User: A phenylalanine on a strand of this target, methionine aminopeptidase from Actinomycetes, lies against a helix of an 83-residue minibinder.

The target sequence: MITDGDIVNIDVTAYIGGVHGDTNATFPAGDVADEHRLLVDRTREATMRAINTVKPGRALSVIGRVIESYANRFGYNVVRDFTGHGIGTTFHNGLVVLHYDQPAVETIMQPGMTFTIEPMINLGALDYEIWDDGWTVVTKDRKWTAQFEHTLLVTDTGVEILTCL

The starting binder: RKGEEYSLEVTFLFQSKNGPKEISESFDSDDEDKEEKAEKKAKKAISQIEEIKKLTKKNSDDEEAFKELRQMLLIVLAVFENR

The predicted pose of the binder on its target:
Amino acid sequence: MITDGDIVNIDVTAYIGGVHGDTNATFPAGDVADEHRLLVDRTREATMRAINTVKPGRALSVIGRVIESYANRFGYNVVRDFTGHGIGTTFHNGLVVLHYDQPAVETIMQPGMTFTIEPMINLGALDYEIWDDGWTVVTKDRKWTAQFEHTLLVTDTGVEILTCL
Amino acid sequence: RKGEEYSLEVTFLFQSKNGPKEISESFDSDDEDKEEKAEKKAKKAISQIEEIKKLTKKNSDDEEAFKELRQMLLIVLAVFENR
Repeated sequence: MITDGDIVNIDVTAYIGGVHGDTNATFPAGDVADEHRLLVDRTREATMRAINTVKPGRALSVIGRVIESYANRFGYNVVRDFTGHGIGTTFHNGLVVLHYDQPAVETIMQPGMTFTIEPMINLGALDYEIWDDGWTVVTKDRKWTAQFEHTLLVTDTGVEILTCL
Repeated sequence: RKGEEYSLEVTFLFQSKNGPKEISESFDSDDEDKEEKAEKKAKKAISQIEEIKKLTKKNSDDEEAFKELRQMLLIVLAVFENR
């Protein structure tokens, strides 16, 4: 089913022993068009730039500002309907991590906070449609999407990436 | 530590010239028949990841991401093997 030139998003969600784990990455399969390879590479970079802003005392909203600012540099669009979230004994614990600029969010990062950063970035417009099967979601312009996700721990001095071994 | 409570979902979403395709495998602890099926599904997912890795040109960022995903699946397999 894998075709040369495709991109593949692999999403693994696990619940074991009362602990949730979630990780996501996008991979090029074979010789991918430059436009799509760049989307993948730049989505990874946007995610890493946001991770590098994480430290105690900093506003959580910096994450979305960095991601959106970087993506917009290339004419990409950040999906607004899907957000990062807190991690703990449940899949969602009420913390929302926006991947776009929203300065009204006043949450301050504190040591011990655990959450995901998982931007979905579209090569084209955000408009989408759902196919007749009721669940297949495609962009109206048929342009591609990439996503990367890491789970992070705010430390006393900065950040630790829990999904990077 | 409480044992035996688990779930796993692995989703592959392909974007290709012919449109998106999705393959998803999932299981949880509520189904008594699924332990052997869950191990099979996890091994299948690992095999599919290795196929994708063979198609991906060498790139240290892509290799790191593959390693992270495979490690998560191997941890799940280890749970099954320790039962």

How do they fit together?

Reply: That residue is the target's Phe27, covered by the binder's second helix. The binder's first strand pairs with the target's backbone from Ile7 to Tyr15, and its first helix covers target Ile2, Val8 and Ile10. Every structure and change in binding described here is computed rather than measured.

User: The first step combines L55Y, D62A and E68T. In the binder, first-helix Leu55 touches target Ile2 and Ala29 and shares a backbone hydrogen bond with Gly30, loop residue Asp62 pairs with target Arg44, and second-helix Glu68 meets target Cys164. What is the predicted consequence for binding?

Reply: Decline. The variant has no reliably modelled position on the target, so contacts cannot assign blame. The starting design remains the current lead.

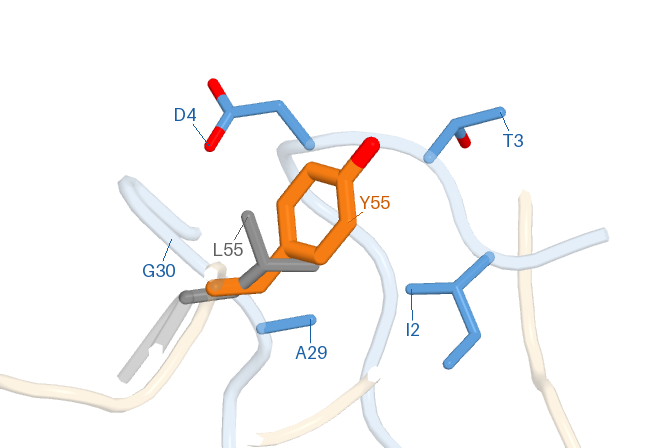
L55Y beside target Ile2, Ala29 and Gly30, with the old side chain gray, the new one orange and target residues blue. The close-ups each come from a single predicted structure, whose polar contacts are dashed; a bond that most other predictions lack is treated as absent in the text.

User: Would E22R with L69F count as affinity-maturing? Binder Glu22, on the second strand, has no lasting contact, while second-helix Leu69 rests on target Ile10, Thr23 and Phe27.

Reply: Yes, predicted affinity rises, making this the current lead. Arg22 reaches target Trp135, and Phe69 adds target Val12 to leucine's contacts. Arginine suits an aromatic face, and the larger ring may fill the hydrophobic patch better, so either could be responsible.

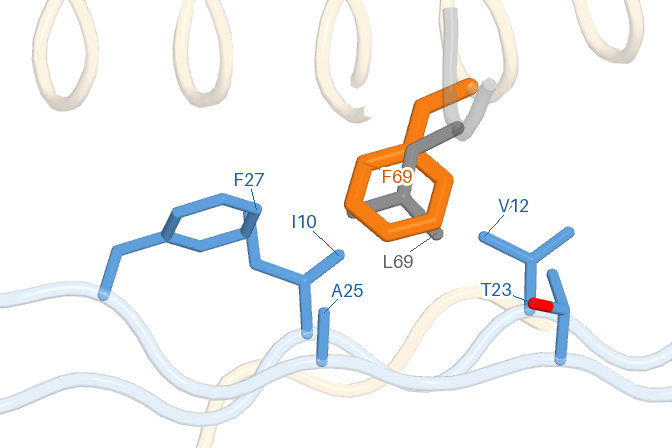
L69F among target Ile10, Val12, Thr23 and Phe27.

User: Next come E5D, I52T and F66L. The binder's loop residue Glu5 bonds to the backbone of target Gly17, first-helix Ile52 covers target Ile2, Val8 and Ile10, and second-helix Phe66 meets target Phe27. Is this variant worse than the current lead?

Reply: No, it is predicted to bind better, and all three carry forward. Thr52 keeps the same partners, Asp5 only grazes the target, and Leu66 loses steady contact. Binder Glu68 gains target Arg44 and Phe148, suggesting that the second helix settles differently.

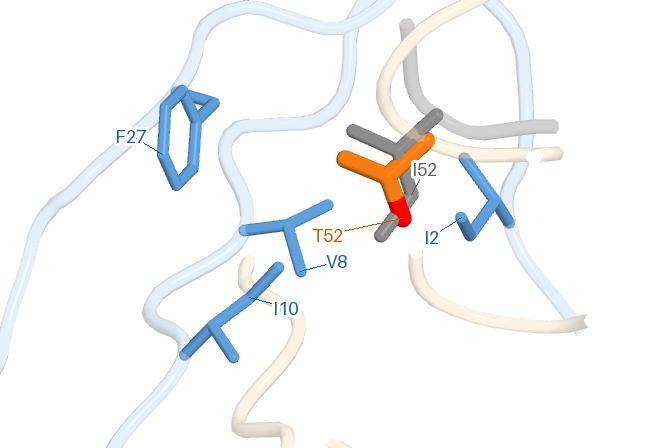
I52T with target Ile2, Val8, Ile10 and Phe27.

User: What would you expect from L55K, replacing the leucine against target Ile2 and Ala29?

Reply: Probably much weaker binding, with no dependable bound arrangement. A charged side chain likely suits those nonpolar neighbours poorly.

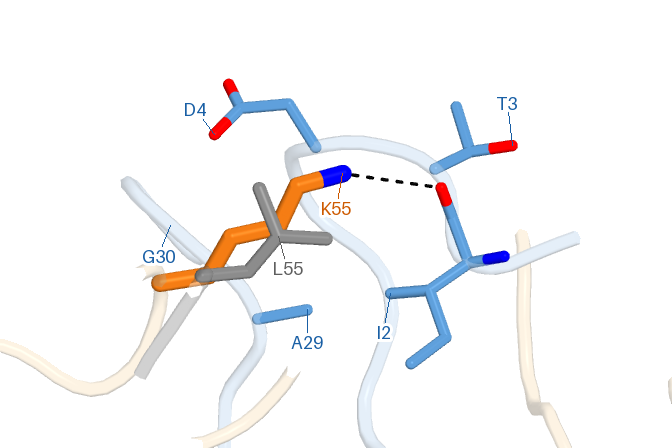
L55K near target Ile2, Ala29 and Gly30.

User: Does Q48L with L55R improve binding? It replaces that same leucine and first-helix Gln48, which brushes target Ile2.

Reply: No, predicted binding is far worse, and the binder's placement is uncertain. Charge at position 55 is again a suspect, though this pair does not isolate it.

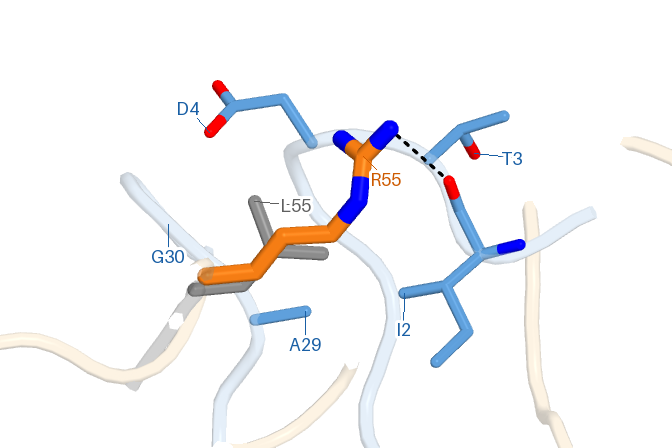
L55R near target Ile2, Ala29 and Gly30.

User: D5E and E51D alter light contacts, those of binder Asp5 with target Tyr15 through Gly17 and of first-helix Glu51 with target Ile2. What is the consequence, briefly?

Reply: A large predicted decline, without a trustworthy complex. Earlier leads tolerate Glu5, so the shorter side chain at 51 is the likelier cause.

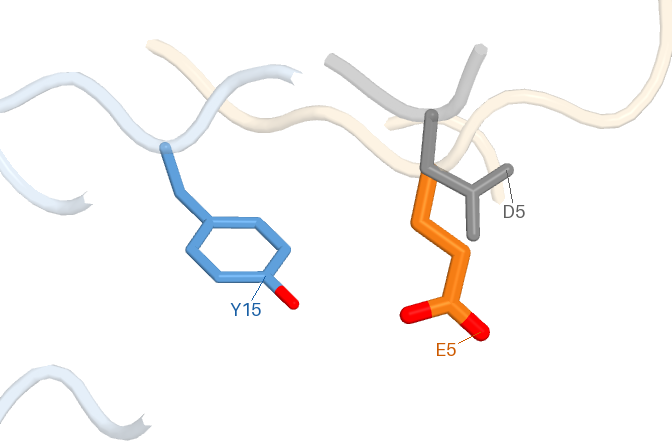
D5E beside target Tyr15.

User: Would E64R mature affinity? Binder Glu64, on the second helix, lies against target Arg44.

Reply: No, it sharply erodes predicted affinity. No clear binding mode emerges, but repulsion between the two arginines is a plausible reason.

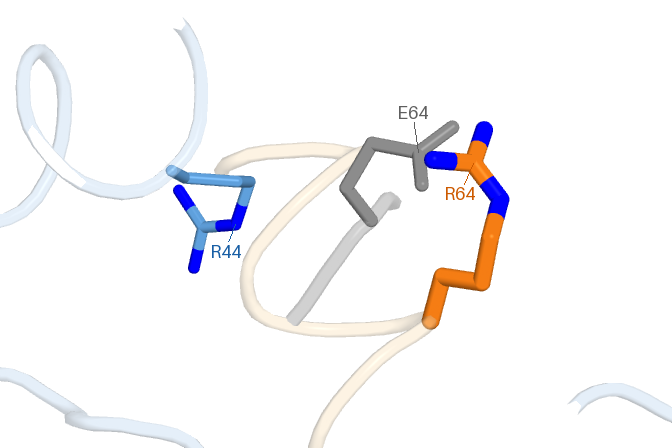
E64R beside target Arg44, with the variant laid onto the earlier design's pose.

User: Consider L55F, K58R and K67E. Besides the leucine on target Ile2 and Ala29, these replace first-helix Lys58, which has no steady partner, and second-helix Lys67, which skims target Cys164. Is this worse than the current lead?

Reply: Yes, far worse in the prediction. Phe55 keeps leucine's contacts and adds target Asp4, while Arg58 and Glu67 hold nothing steadily. Despite some gains along the second helix, binder Thr52 loses target Val8 and Ile10, and binder Thr56 loses its hydrogen bond to target Pro28. The bulky ring may displace the first helix.

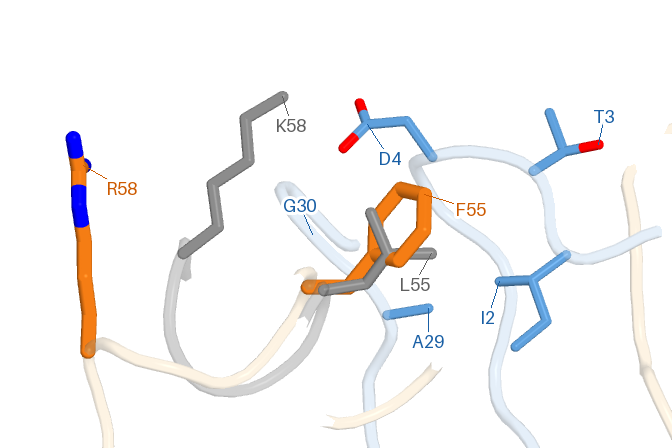
L55F and K58R with target Ile2, Asp4, Ala29 and Gly30.

User: What should E51W do, given that binder Glu51 only brushes target Ile2?

Reply: Probably weaken binding greatly. The complex cannot be placed with confidence, and so light a contact does not explain the loss.

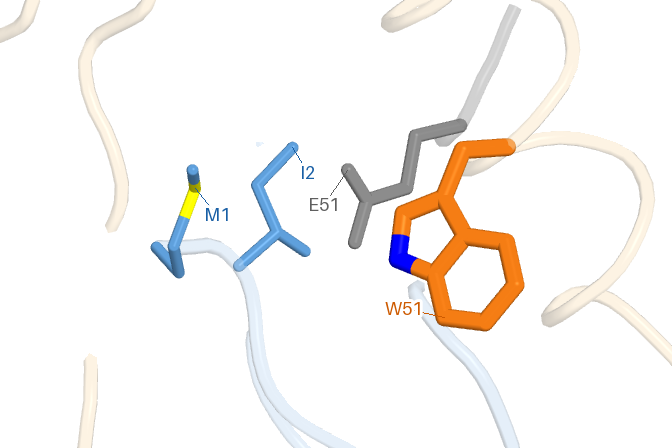
E51W beside target Met1 and Ile2.

User: Does S7V with Q71L improve binding? Binder Ser7 pairs with the backbone of target Tyr15, and second-helix Gln71 touches target Cys164 and Leu165.

Reply: No, modelled binding worsens. Val7 preserves the strand pairing, while Leu71 trades target Cys164 for Thr23 and Thr163. Binder Glu68 loses target Arg44 and Phe148, perhaps because its helix shifts.

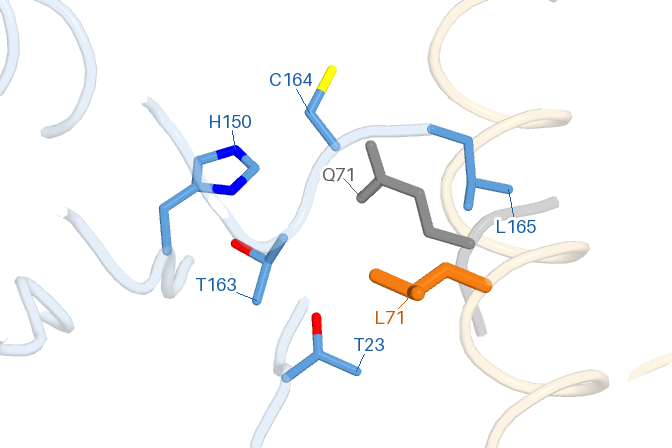
Q71L among target Thr23, Thr163, Cys164 and Leu165.

User: How would you sum up K67R with E68T? Binder Lys67 grazes target Cys164, while Glu68 lies on target Ala25, Phe27 and Phe148 and forms a salt bridge with Arg44.

Reply: A large predicted improvement, and this becomes the current lead. Arg67 still only grazes the target, Thr68 keeps just target Phe27, and binder Thr52 also reaches that ring. A small neutral residue may suit this nonpolar patch better than a carboxylate, even at the cost of a salt bridge, though neither substitution is tested alone.

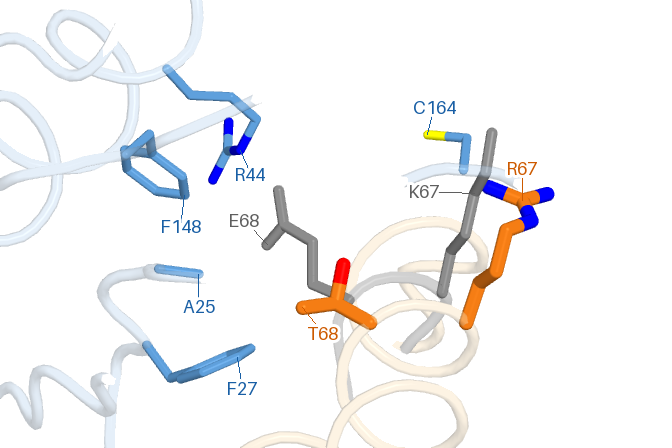
E68T and K67R with target Ala25, Phe27, Arg44, Phe148 and Cys164.

User: Would N59T be affinity-maturing? Binder Asn59, on the first helix, touches target Pro28 and Gly30 and hydrogen-bonds to the latter's backbone.

Reply: Yes, computed affinity improves, and it joins the current lead. Thr59 keeps both interactions with target Gly30 but leaves Pro28, and binder Thr52 loses target Phe27. The contacts offer no clear explanation, though threonine may make the same bond with less flexibility to give up.

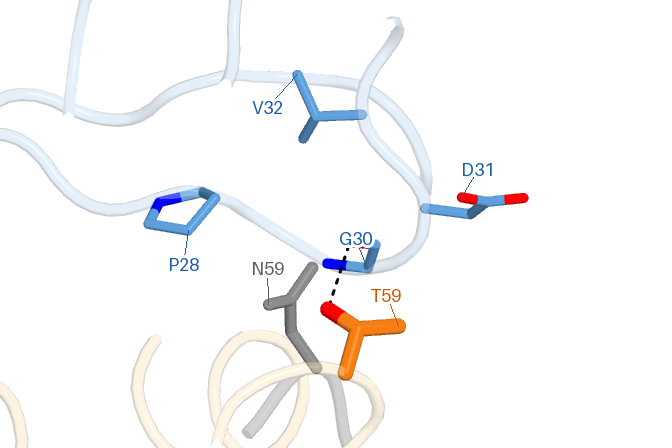
N59T near target Pro28, Gly30 and Asp31.

User: Is a variant with K37E, T56A and A65E worse than the current lead? On the binder's first helix, Lys37 has no steady partner and Thr56 bonds to the backbone of target Pro28. Second-helix Ala65 sits on target Phe27.

Reply: Yes, it is predicted to be worse. Glu37 stays unengaged and Glu65 still meets target Phe27, but Ala56 loses the hydrogen bond and binder Thr52 leaves target Ile2. The missing hydroxyl or the charge beside the ring could be responsible.

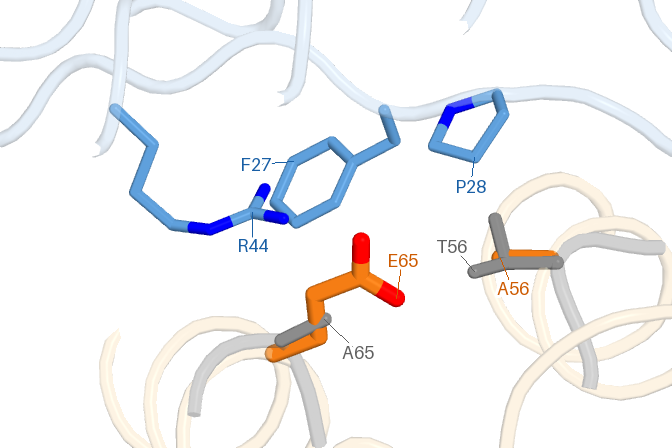
T56A and A65E with target Phe27, Pro28 and Arg44.

User: What do you expect from L13A, D62G and Q71E? Binder Leu13 pairs with the backbone of target Asn9, Asp62 forms a salt bridge with target Arg44, and Gln71 touches target Cys164.

Reply: Probably much weaker binding, with no convincing placement. Glycine cannot form the salt bridge and alanine favors strands less than leucine, but the effects cannot be separated.

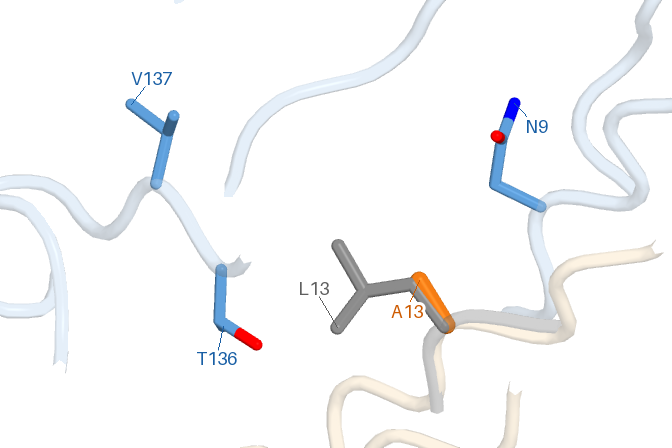
L13A near target Asn9, Thr136 and Val137.

User: Do R22E, T56V and Q71F improve binding? The old residues touch target Trp135, Pro28 and Cys164, respectively.

Reply: No, predicted binding falls steeply. Glu22 hardly reaches target Trp135, and Val56 meets target Phe27 but lacks the hydroxyl for bonding to Pro28. Phe71 spreads across target Thr23 and Thr163 through Leu165, which apparently fails to compensate or is itself unfavorable.

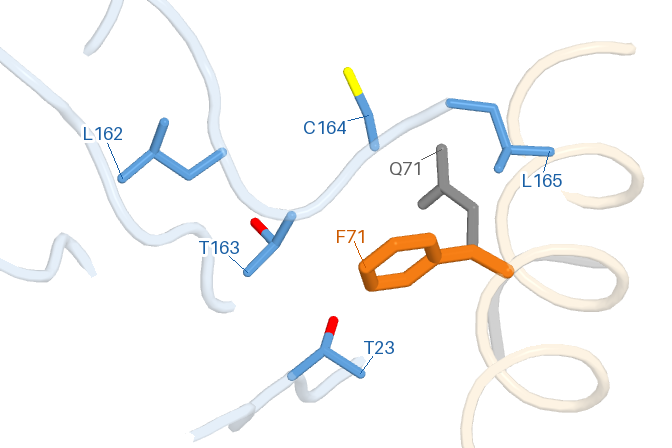
Q71F among target Thr23, Thr163, Cys164 and Leu165.

User: What is the short verdict on L55R alone, replacing the leucine on target Ile2 and Ala29?

Reply: A large predicted decline, with no well-defined complex. Arginine needs no help from Q48L to do this. Together with the lysine and aromatic variants, it suggests that the spot prefers a moderately sized aliphatic side chain.

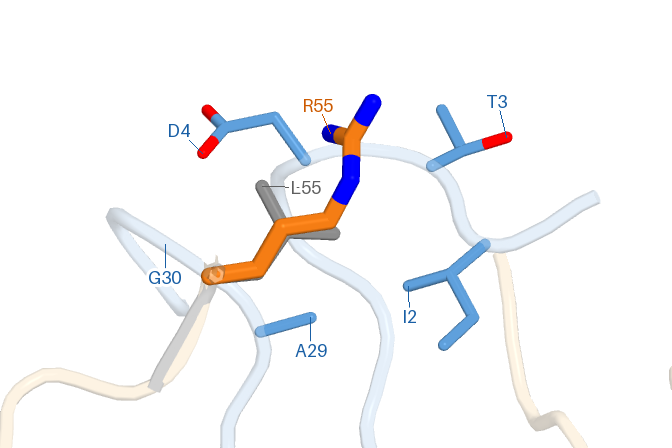
L55R with target Ile2, Asp4, Ala29 and Gly30.

User: Which design comes out best overall?

Reply: The one carrying E5D, E22R, I52T, N59T, F66L, K67R, E68T and L69F. It has a confidently modelled interface and is predicted to bind far better than the start.

Its sequence: RKGEDYSLEVTFLFQSKNGPKRISESFDSDDEDKEEKAEKKAKKAISQIEETKKLTKKTSDDEEALRTFRQMLLIVLAVFENR

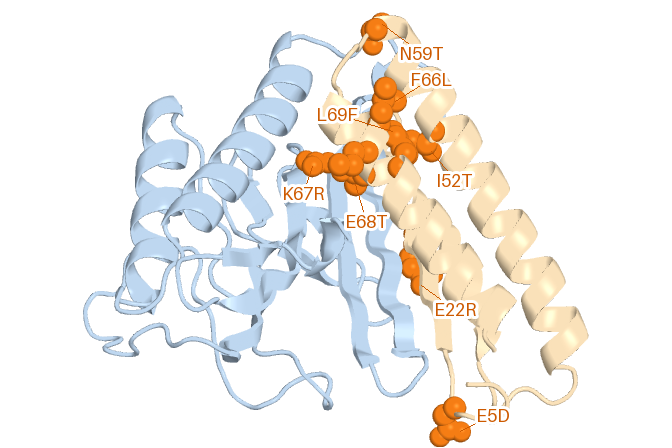
The whole final complex, with the target pale blue, the binder pale orange and side chains that differ from the start as orange spheres.

User: What does this target want from a binder?

Reply: The predictions favor a strand paired along target Ile7 to Tyr15, with hydrophobic binder residues Leu8, Val10, Phe12 and Phe14 against it. On the first helix, they favor leucine at 55 beside target Ile2 and Ala29, glutamate retained at 51, and threonines at 56 and 59 bonding to the target's backbone. Around target Phe27, the preferred combination is small, uncharged side chains at binder positions 65 and 68 with phenylalanine at 69. At the edges, the best design sets Arg22 on target Trp135, Asp62 against target Arg44 and Gln71 on target Cys164.

The clearest things to avoid in the binder are positive charge at 55 or 64 and tryptophan at 51. Aromatics at 55, loss of the hydroxyl at 56 and replacement of Gln71 also look unfavorable, although those predictions come only from combined substitutions.